A protein surface crowded with charges is awkward to bind. Water already satisfies its polar groups, so a binder must compensate for each one it buries. The site considered here, on the CRISPR-associated protein Cas2 from Roseobacteraceae, posed that problem with a mixture of acidic, basic and nonpolar side chains.

Target sequence: MALFSITYDLVAEKDYDRLTDRLKELDTVKVQLSHWLLSADNSTIEVKDHLAGYIDEDDKLMVIEFSKKPAFTKAFQGTNNWLSRFF

Starting nanobody (VHH): QVQLQESGGGLVQAGDSLRLSCTTSGSISSIKAMGWFRQAPGEEREFGASIISNGFKEYADSVKGRFTISRDNAKNTVYLQMNSLKAEDTAVYYCAAGNSNEVRAVEAYDYWGQGTQVTVSS

Structure prediction before any mutation:
Amino acid sequence: MALFSITYDLVAEKDYDRLTDRLKELDTVKVQLSHWLLSADNSTIEVKDHLAGYIDEDDKLMVIEFSKKPAFTKAFQGTNNWLSRFF
Amino acid sequence: QVQLQESGGGLVQAGDSLRLSCTTSGSISSIKAMGWFRQAPGEEREFGASIISNGFKEYADSVKGRFTISRDNAKNTVYLQMNSLKAEDTAVYYCAAGNSNEVRAVEAYDYWGQGTQVTVSS
């Protein structure tokens, strides 16, 4: 099991629902407007390839694996609770 | 047009490990997802694990951390490694193949194997 930081820039409003609906189905938390954290038993490339199927070719997606507790000033409600399951 | 053959089931003790195999043949180029489902007596088939063509894997909460799905594309075979088996894992295990990203739903799978019995005694 690994933890991932997922960030995106979406050009079309339609991609918004496809990607975010899929992220809600996975073990995730939304931490900023276009930034989610994910727990999955997959590689960084597997996560990126999977999520790339939910966006268009002109959209941007980045997936970063992390192992240390992230630090932040503010995040959406639920972030600390989600992180406490792993740290 | 797609044939699935499970193997590896059996009777084991709680805490044991078991590895299931599922070999595919036929018109397999259109298959996007492979999955393992299980059915206990009197229950509906329930999702266990899945792997899609790009390698992304999903697991039911009840097996996450104990079961591992993997694929050997050279052998057209998908494996389910089941560790730390519990009595509640007793079921017929079915391999399934489909062309849908809704990998947790039985309806997403067009092809099914005959099933292999896994029995875990306490």
């Amino acid at each position: 099991m690994a933890l991932f930081s997922i960030t995106y820039d979406l050009v079309a409003e339609k991609d918004y629902d496809r990607l975010t609906d899929r992220l809600k189905e996975l073990d995730t938390v939304k931490v900023q407007l276009s930034h989610w954290l994910l727990s999955a038993d997959n590689s960084t490339i597997e996560v990126k390839d999977h999520l790339a199927g939910y966006i268009d070719e002109d959209d941007k997606l980045m997936v970063i694996e992390f192992s240390k507790k992230p630090a932040f000033t503010k995040a959406f409600q639920g972030t600390n609770n989600w992180l406490s399951r792993f740290f | 047009q797609v044939q699935l053959q499970e193997s590896g089931g059996g009777l084991v003790q709680a805490g044991d490990s078991l590895r299931l195999s599922c070999t595919t043949s036929g018109s397999i180029s259109s298959i996007k997802a492979m999955g393992w489902f299980r059915q206990a007596p009197g229950e509906e088939r329930e999702f266990g694990a899945s792997i899609i063509s790009n390698g992304f894997k999903e697991y039911a909460d009840s097996v996450k951390g104990r079961f591992t799905i993997s694929r050997d594309n050279a052998k057209n075979t998908v494996y389910l490694q089941m560790n730390s088996l519990k009595a509640e894992d007793t079921a017929v295990y079915y391999c399934a193949a489909g062309n849908s990203n809704e990998v947790r739903a039985v309806e997403a799978y067009d092809y099914w194997g005959q099933g292999t019995q896994v029995t875990v005694s306490s």

All structures and binding effects described here came from computation, not measurement. Residues are numbered sequentially along each chain, without an antibody scheme.

The starting binder made contact mainly through its CDR2 loop. Its Phe56 lay against the target's Leu26, Asn42, Val47 and His50, while its Lys57, Glu58 and framework Lys64 formed salt bridges with the target's Glu46, Arg22 and Asp27, respectively. A script chose the replacements, and each candidate was built on, and compared with, the best design so far.

## Candidate 1: positions 54 and 57

When p.Asn54His/p.Lys57Glu was applied, predicted binding weakened. Binder Asn54 had rested against target Asp49, and binder Lys57 had engaged target Asn42 and Glu46. The variant could not be placed reliably. Repulsion between the new glutamate and target Glu46 was plausible, though the histidine may also have contributed.

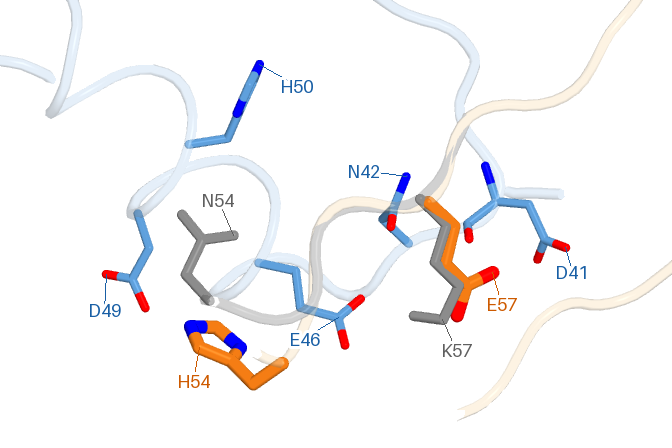
The p.Asn54His/p.Lys57Glu variant laid onto the earlier pose, with old side chains gray, new ones orange, and target residues including Asn42, Glu46 and Asp49 blue. The close-ups each come from a single predicted structure, whose polar contacts are dashed; the discussion ignores those that don't recur across predictions.

## Candidate 2: positions 54, 56 and 101

With p.Asn54His/p.Phe56Asn/p.Asn101Trp introduced, the nanobody was expected to bind less well. A small polar amide replaced the binder's Phe56 ring, and tryptophan replaced its CDR3 residue Asn101, which had grazed target Tyr54. No dependable pose emerged. Lost nonpolar packing was a likely cause, but the replacements could not be judged separately.

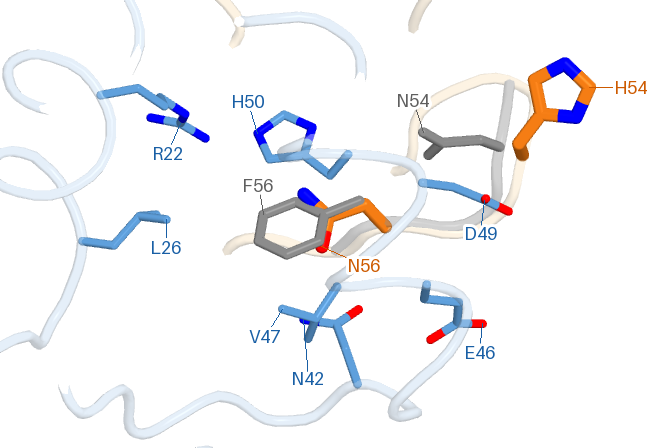
The p.Asn54His/p.Phe56Asn replacements overlaid on the earlier pose, near target Leu26, Val47, Asp49 and His50.

## Candidate 3: positions 55 and 56

The predicted consequence of p.Gly55Lys/p.Phe56Leu was weaker binding. Binder Gly55 had only brushed target Asn42 and Glu46, and the variant's placement was uncertain. Lysine permits fewer backbone shapes than glycine, and leucine lacks phenylalanine's flat face, so either could have unsettled the loop.

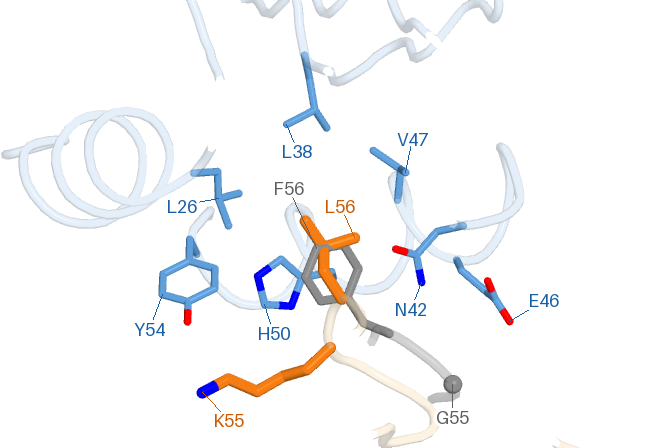
The p.Gly55Lys/p.Phe56Leu replacements with target Leu26, Asn42, Glu46, Val47 and His50.

## Candidate 4: positions 101 and 102

When p.Asn101Glu/p.Glu102Lys was applied, modelled binding strengthened. Binder Glu101 turned a glancing contact with target Tyr54 into a hydrogen bond. Binder Lys102 formed a salt bridge with target Glu25, where the earlier glutamate had found no lasting partner. Both changes made chemical sense, although their shares of the gain were unknown, and both were carried forward.

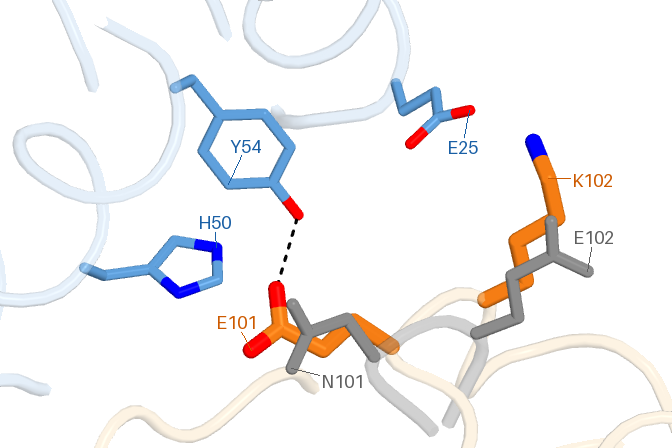
The p.Asn101Glu/p.Glu102Lys replacements beside target Glu25, His50 and Tyr54.

## Candidate 5: positions 54 and 59

Introducing p.Asn54Asp/p.Tyr59Leu was predicted to improve binding. Binder Asn54 had by now only skimmed the target, whereas aspartate packed against target His50 and hydrogen-bonded to it, a natural role for a carboxylate. Binder Leu59 preserved the tyrosine's contact with target Asp41, whose backbone gained a hydrogen bond from binder Lys57. The pair was kept, with neither tested alone.

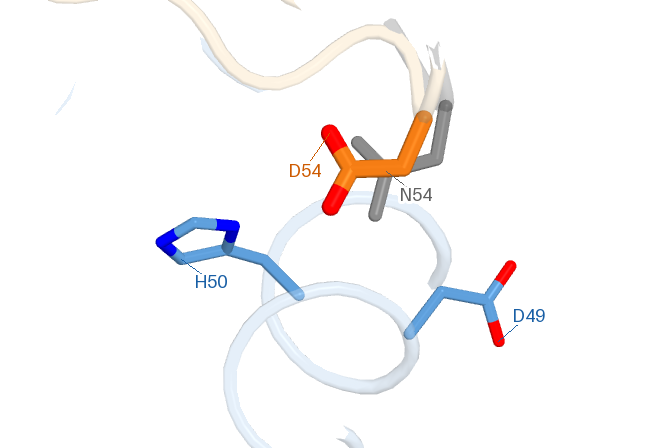
The p.Asn54Asp replacement beside target Asp49 and His50.

## Candidate 6: positions 57 and 58

The computed result of p.Lys57Asn/p.Glu58Asp was much weaker binding. Binder Lys57 had reached target Asp41, Asn42 and Glu46, while binder Glu58 had paired with target Arg22 and leaned on Leu26. Both new side chains were shorter, and one lost its charge. Reduced reach may have mattered, but there was no trustworthy pose to confirm it.

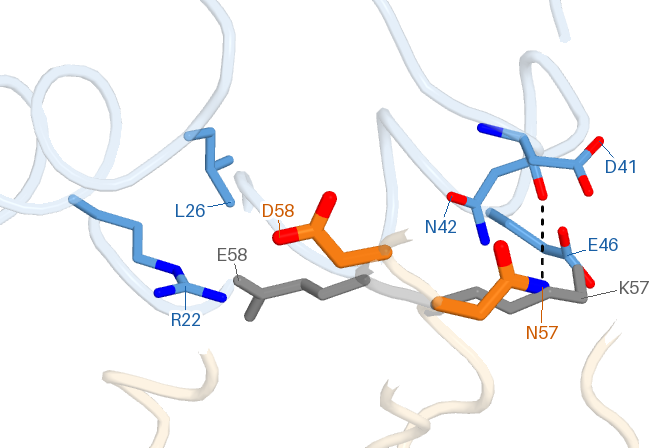
The p.Lys57Asn/p.Glu58Asp replacements with target Arg22, Leu26, Asp41, Asn42 and Glu46.

## Candidate 7: positions 54, 56 and 104

When p.Asp54Tyr/p.Phe56Val/p.Arg104Trp was applied, predicted binding fell sharply. The binder gave up both the carboxylate and the ring that had met target His50, and its position became uncertain. Its Arg104 had hardly reached target Glu25, so suspicion fell more on the CDR2 replacements, without proof.

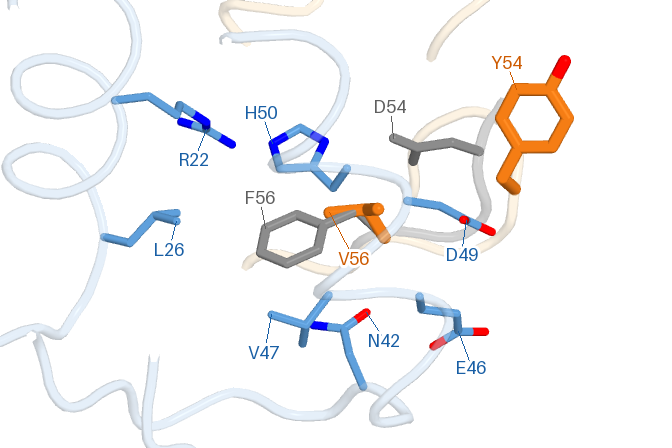
The p.Asp54Tyr/p.Phe56Val replacements laid onto the earlier pose, near target Leu26, Val47, Asp49 and His50.

## Candidate 8: isoleucine at 56

With p.Phe56Ile introduced alone, binding was expected to be far weaker. The binder's ring had spanned target Leu26, Asn42, Val47 and His50, and isoleucine yielded no convincing arrangement. Since isoleucine is also strongly hydrophobic, this suggested that the patch required a particular size and shape.

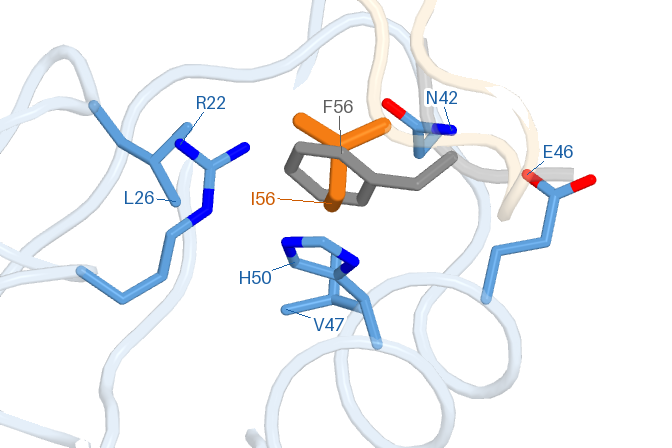
The p.Phe56Ile replacement among target Leu26, Asn42, Val47 and His50.

## Candidate 9: valine at 56

The modelled consequence of p.Phe56Val was a large loss of binding. Again the binder could not be placed with confidence. Valine, like isoleucine, branches next to the backbone and probably could not cover the surface between target Leu26 and His50. This replacement alone could have accounted for candidate 7's result.

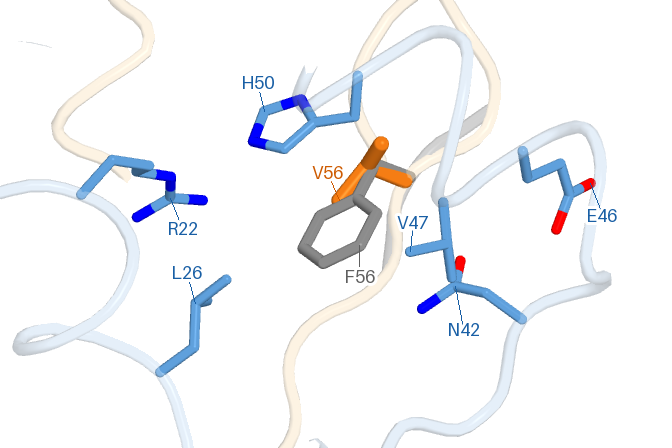
The p.Phe56Val variant overlaid on the earlier pose, with target Leu26, Asn42, Val47 and His50.

## Candidate 10: positions 52 and 56

When p.Ile52Val/p.Phe56Leu was applied, computed binding weakened. Binder position 52 stayed marginal to target His50. Binder Leu56 still met target Leu26 and His50 but no longer Asn42 or Val47, and neighbouring Lys57 lost its bonds to target Asp41 and Glu46. New links from binder Gly55, Asp61 and Glu101 to target Asn42, Arg85 and Arg22, respectively, did not compensate. Leucine seemed only a partial substitute for the ring.

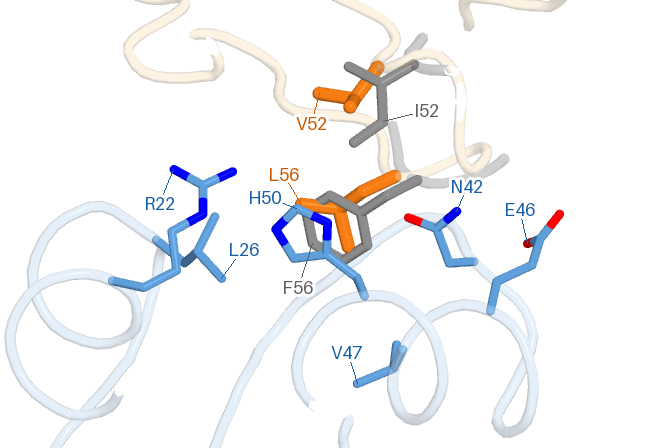
The p.Ile52Val/p.Phe56Leu replacements near target Leu26, Asn42, Val47 and His50.

## Candidate 11: alanine at 57

Introducing p.Lys57Ala was predicted to weaken binding greatly. No reliable pose remained. Alanine could in principle keep the binder's backbone hydrogen bond to target Asn42, so the loss pointed to lysine's side chain, which had lain along Asn42 and reached the target's Asp41 backbone and Glu46.

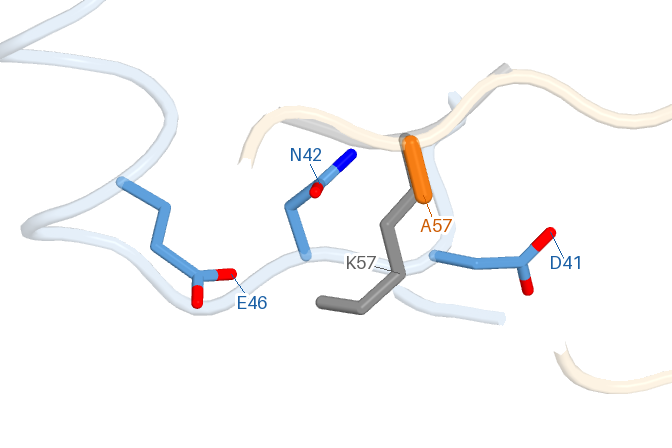
The p.Lys57Ala replacement beside target Asp41, Asn42 and Glu46.

## Candidate 12: proline at 58

The expected effect of p.Glu58Pro was weaker binding. Proline traded the salt bridge to target Arg22 for packing against Glu25 and Leu26, and the binder shifted. Its Lys57 lost the bonds to the target's Asp41 backbone, Asn42 and Glu46, gaining a salt bridge to Asp41 instead. Binder Phe56 and Leu59 also found new contacts. Proline's rigid backbone may have forced a less favorable seating.

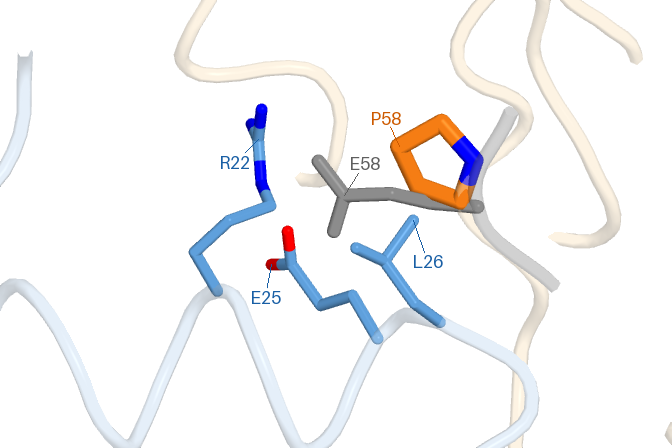
The p.Glu58Pro replacement near target Arg22, Glu25 and Leu26, with the old binder laid onto the new pose.

## Candidate 13: isoleucine at 58

When p.Glu58Ile was applied, predicted binding strengthened. Isoleucine kept the packing against target Leu26, although the salt bridge to Arg22 vanished, as did binder Lys57's bridge to target Glu46. Elsewhere, binder Asp61 paired with target Arg85, the backbone of binder Glu101 hydrogen-bonded to target Arg22, and binder Arg104 bonded to target Glu25's backbone. A nonpolar side chain without proline's constraint apparently suited this spot, and it was retained.

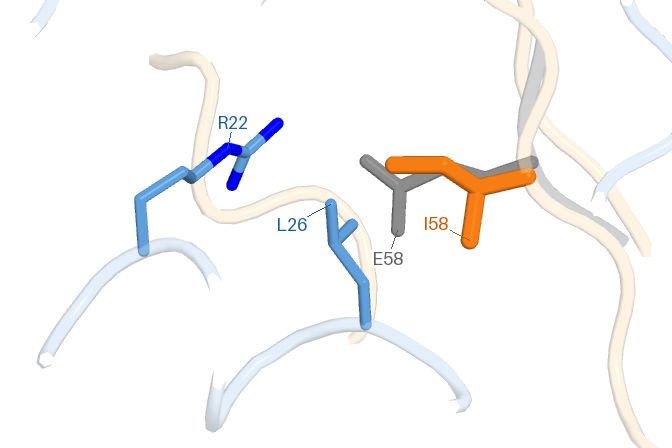
The p.Glu58Ile replacement beside target Arg22 and Leu26.

## Candidate 14: positions 104, 105 and 108

With p.Arg104Phe/p.Ala105Leu/p.Ala108Asp introduced, binding was expected to improve. Binder Phe104 packed against target Glu25 in place of arginine's hydrogen bond, a reminder that glutamate offers a hydrocarbon stem as well as a charge. Binder Ile52 also settled against target His50. Binder positions 105 and 108 had no persistent target contact before or after, but indirect effects remained possible. All three replacements were carried forward.

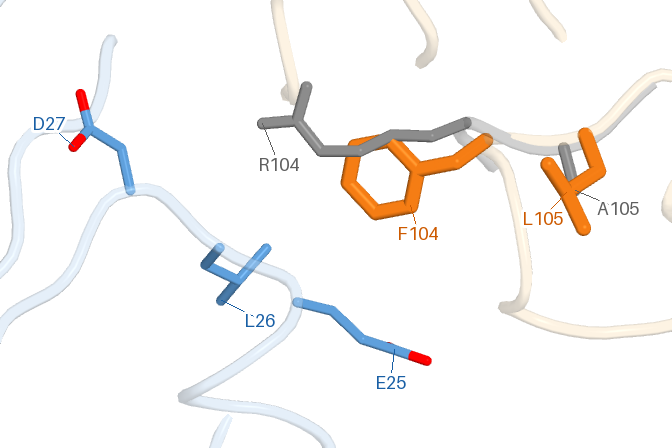
The p.Arg104Phe/p.Ala105Leu replacements with target Glu25, Leu26 and Asp27.

## Candidate 15: positions 56 and 104

The predicted consequence of p.Phe56Tyr/p.Phe104Ile was weaker binding. Binder Tyr56 kept phenylalanine's packing partners, and Lys57 added a hydrogen bond to target Asn42, but binder Ile104 only grazed target Glu25. The cost could have come from that looser packing, from burying tyrosine's hydroxyl, or from both.

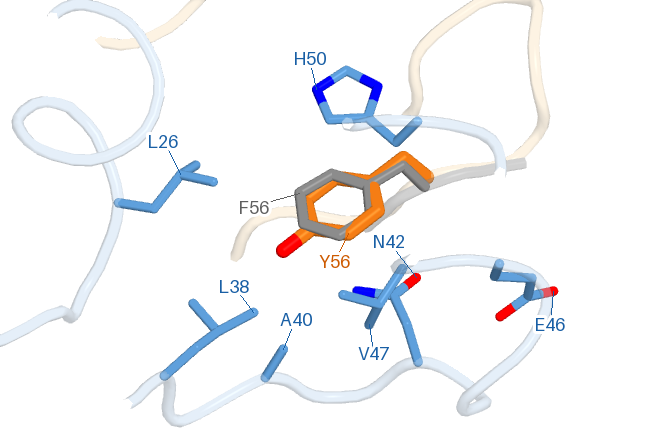
The p.Phe56Tyr replacement among target Leu26, Asn42, Val47 and His50.

## Candidate 16: leucine at 101

When p.Glu101Leu was applied, modelled binding dropped steeply. Binder Glu101 had hydrogen-bonded to target Tyr54 through its side chain and to target Arg22 through its backbone. Leucine merely brushed both. Its side chain cannot accept a hydrogen bond, and losing that tether probably loosened the backbone contact too.

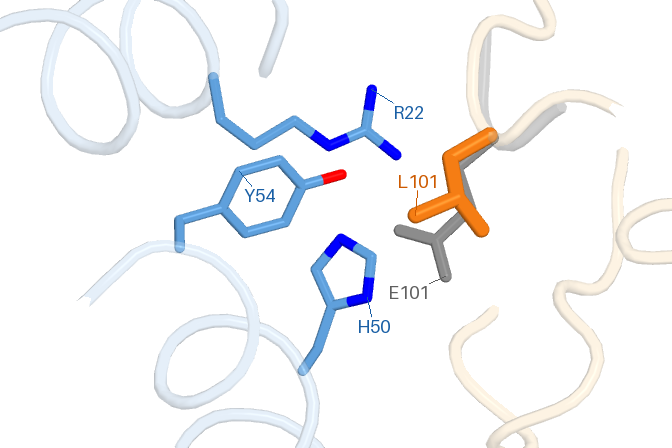
The p.Glu101Leu replacement near target Arg22, His50 and Tyr54.

## Candidate 17: aspartate at 104

Introducing p.Phe104Asp was predicted to weaken binding. The binder's ring had rested on target Glu25, whereas aspartate held no stable contact, and new packing by binder Lys102 against Glu25 did not make up the difference. A short, negative side chain was probably a poor neighbour for this acidic stretch.

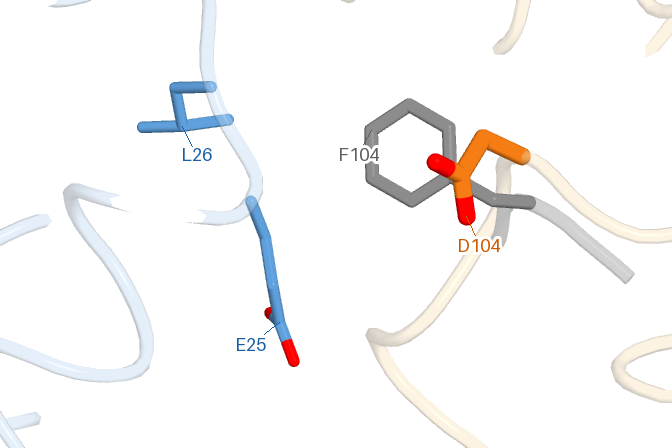
The p.Phe104Asp replacement beside target Glu25 and Leu26.

## Candidate 18: positions 58, 59 and 102

The computed result of p.Ile58Thr/p.Leu59Glu/p.Lys102Val was far weaker binding. Threonine offered less nonpolar surface to target Leu26, glutamate brought a like charge to the position facing target Asp41, and valine could not maintain the salt bridge to target Glu25. With no dependable pose, the blame could not be divided.

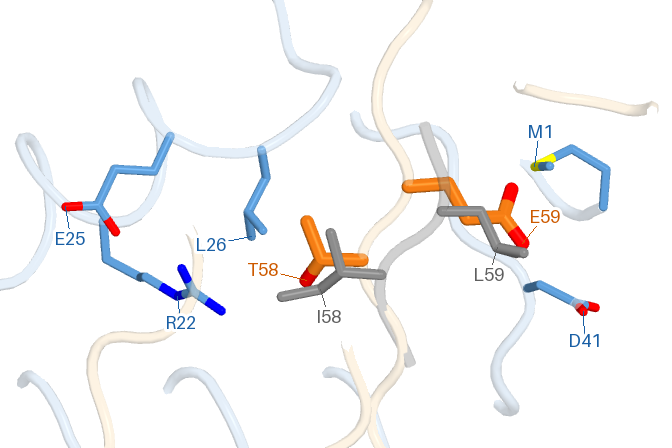
The p.Ile58Thr/p.Leu59Glu replacements with target Arg22, Glu25, Leu26 and Asp41.

## The resulting design

Candidate 14 was the best overall, with predicted binding far better than that of the starting nanobody. It carried p.Asn54Asp/p.Glu58Ile/p.Tyr59Leu/p.Asn101Glu/p.Glu102Lys/p.Arg104Phe/p.Ala105Leu/p.Ala108Asp.

Final sequence: QVQLQESGGGLVQAGDSLRLSCTTSGSISSIKAMGWFRQAPGEEREFGASIISDGFKILADSVKGRFTISRDNAKNTVYLQMNSLKAEDTAVYYCAAGNSEKVFLVEDYDYWGQGTQVTVSS

Its interface was modelled with confidence. Beyond the CDRs, binder Lys64 paired with target Asp27 and hydrogen-bonded to target Ser39's backbone. Some like charges remained close: binder Asp61 lay near target Asp27, and binder Lys64 near target Arg85.

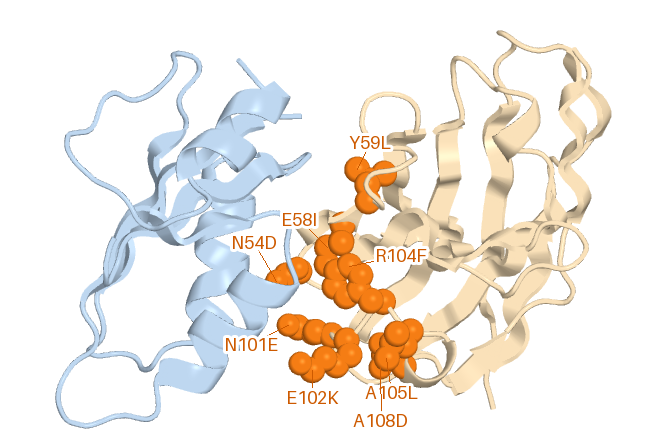
The whole final complex, with the target pale blue, the binder pale orange, and side chains that differ from the start as orange spheres.

## What this target wants from a binder

In the binder's CDR2, the predictions favored phenylalanine at 56, covering target Leu26, Asn42, Val47 and His50, and lysine at 57, reaching along target Asn42 to the Asp41 backbone. Isoleucine at 58, against target Leu26, outperformed a salt-bridging glutamate. Aspartate at 54, bonding to target His50, and leucine at 59, resting on target Asp41, were favored as a pair.

In CDR3, they favored a hydrogen-bond acceptor, glutamate, at 101 for target Tyr54. Lysine at 102 and phenylalanine at 104 appeared to serve target Glu25 with an opposite charge and a packing surface, although the lysine was never tested alone.

The predictions argued against smaller aliphatic side chains at binder position 56, shortening the lysine at 57, proline at 58, a nonpolar residue at 101 and an acid at 104. Even on this highly charged surface, they rewarded close packing and well-placed hydrogen bonds, sometimes at the expense of salt bridges.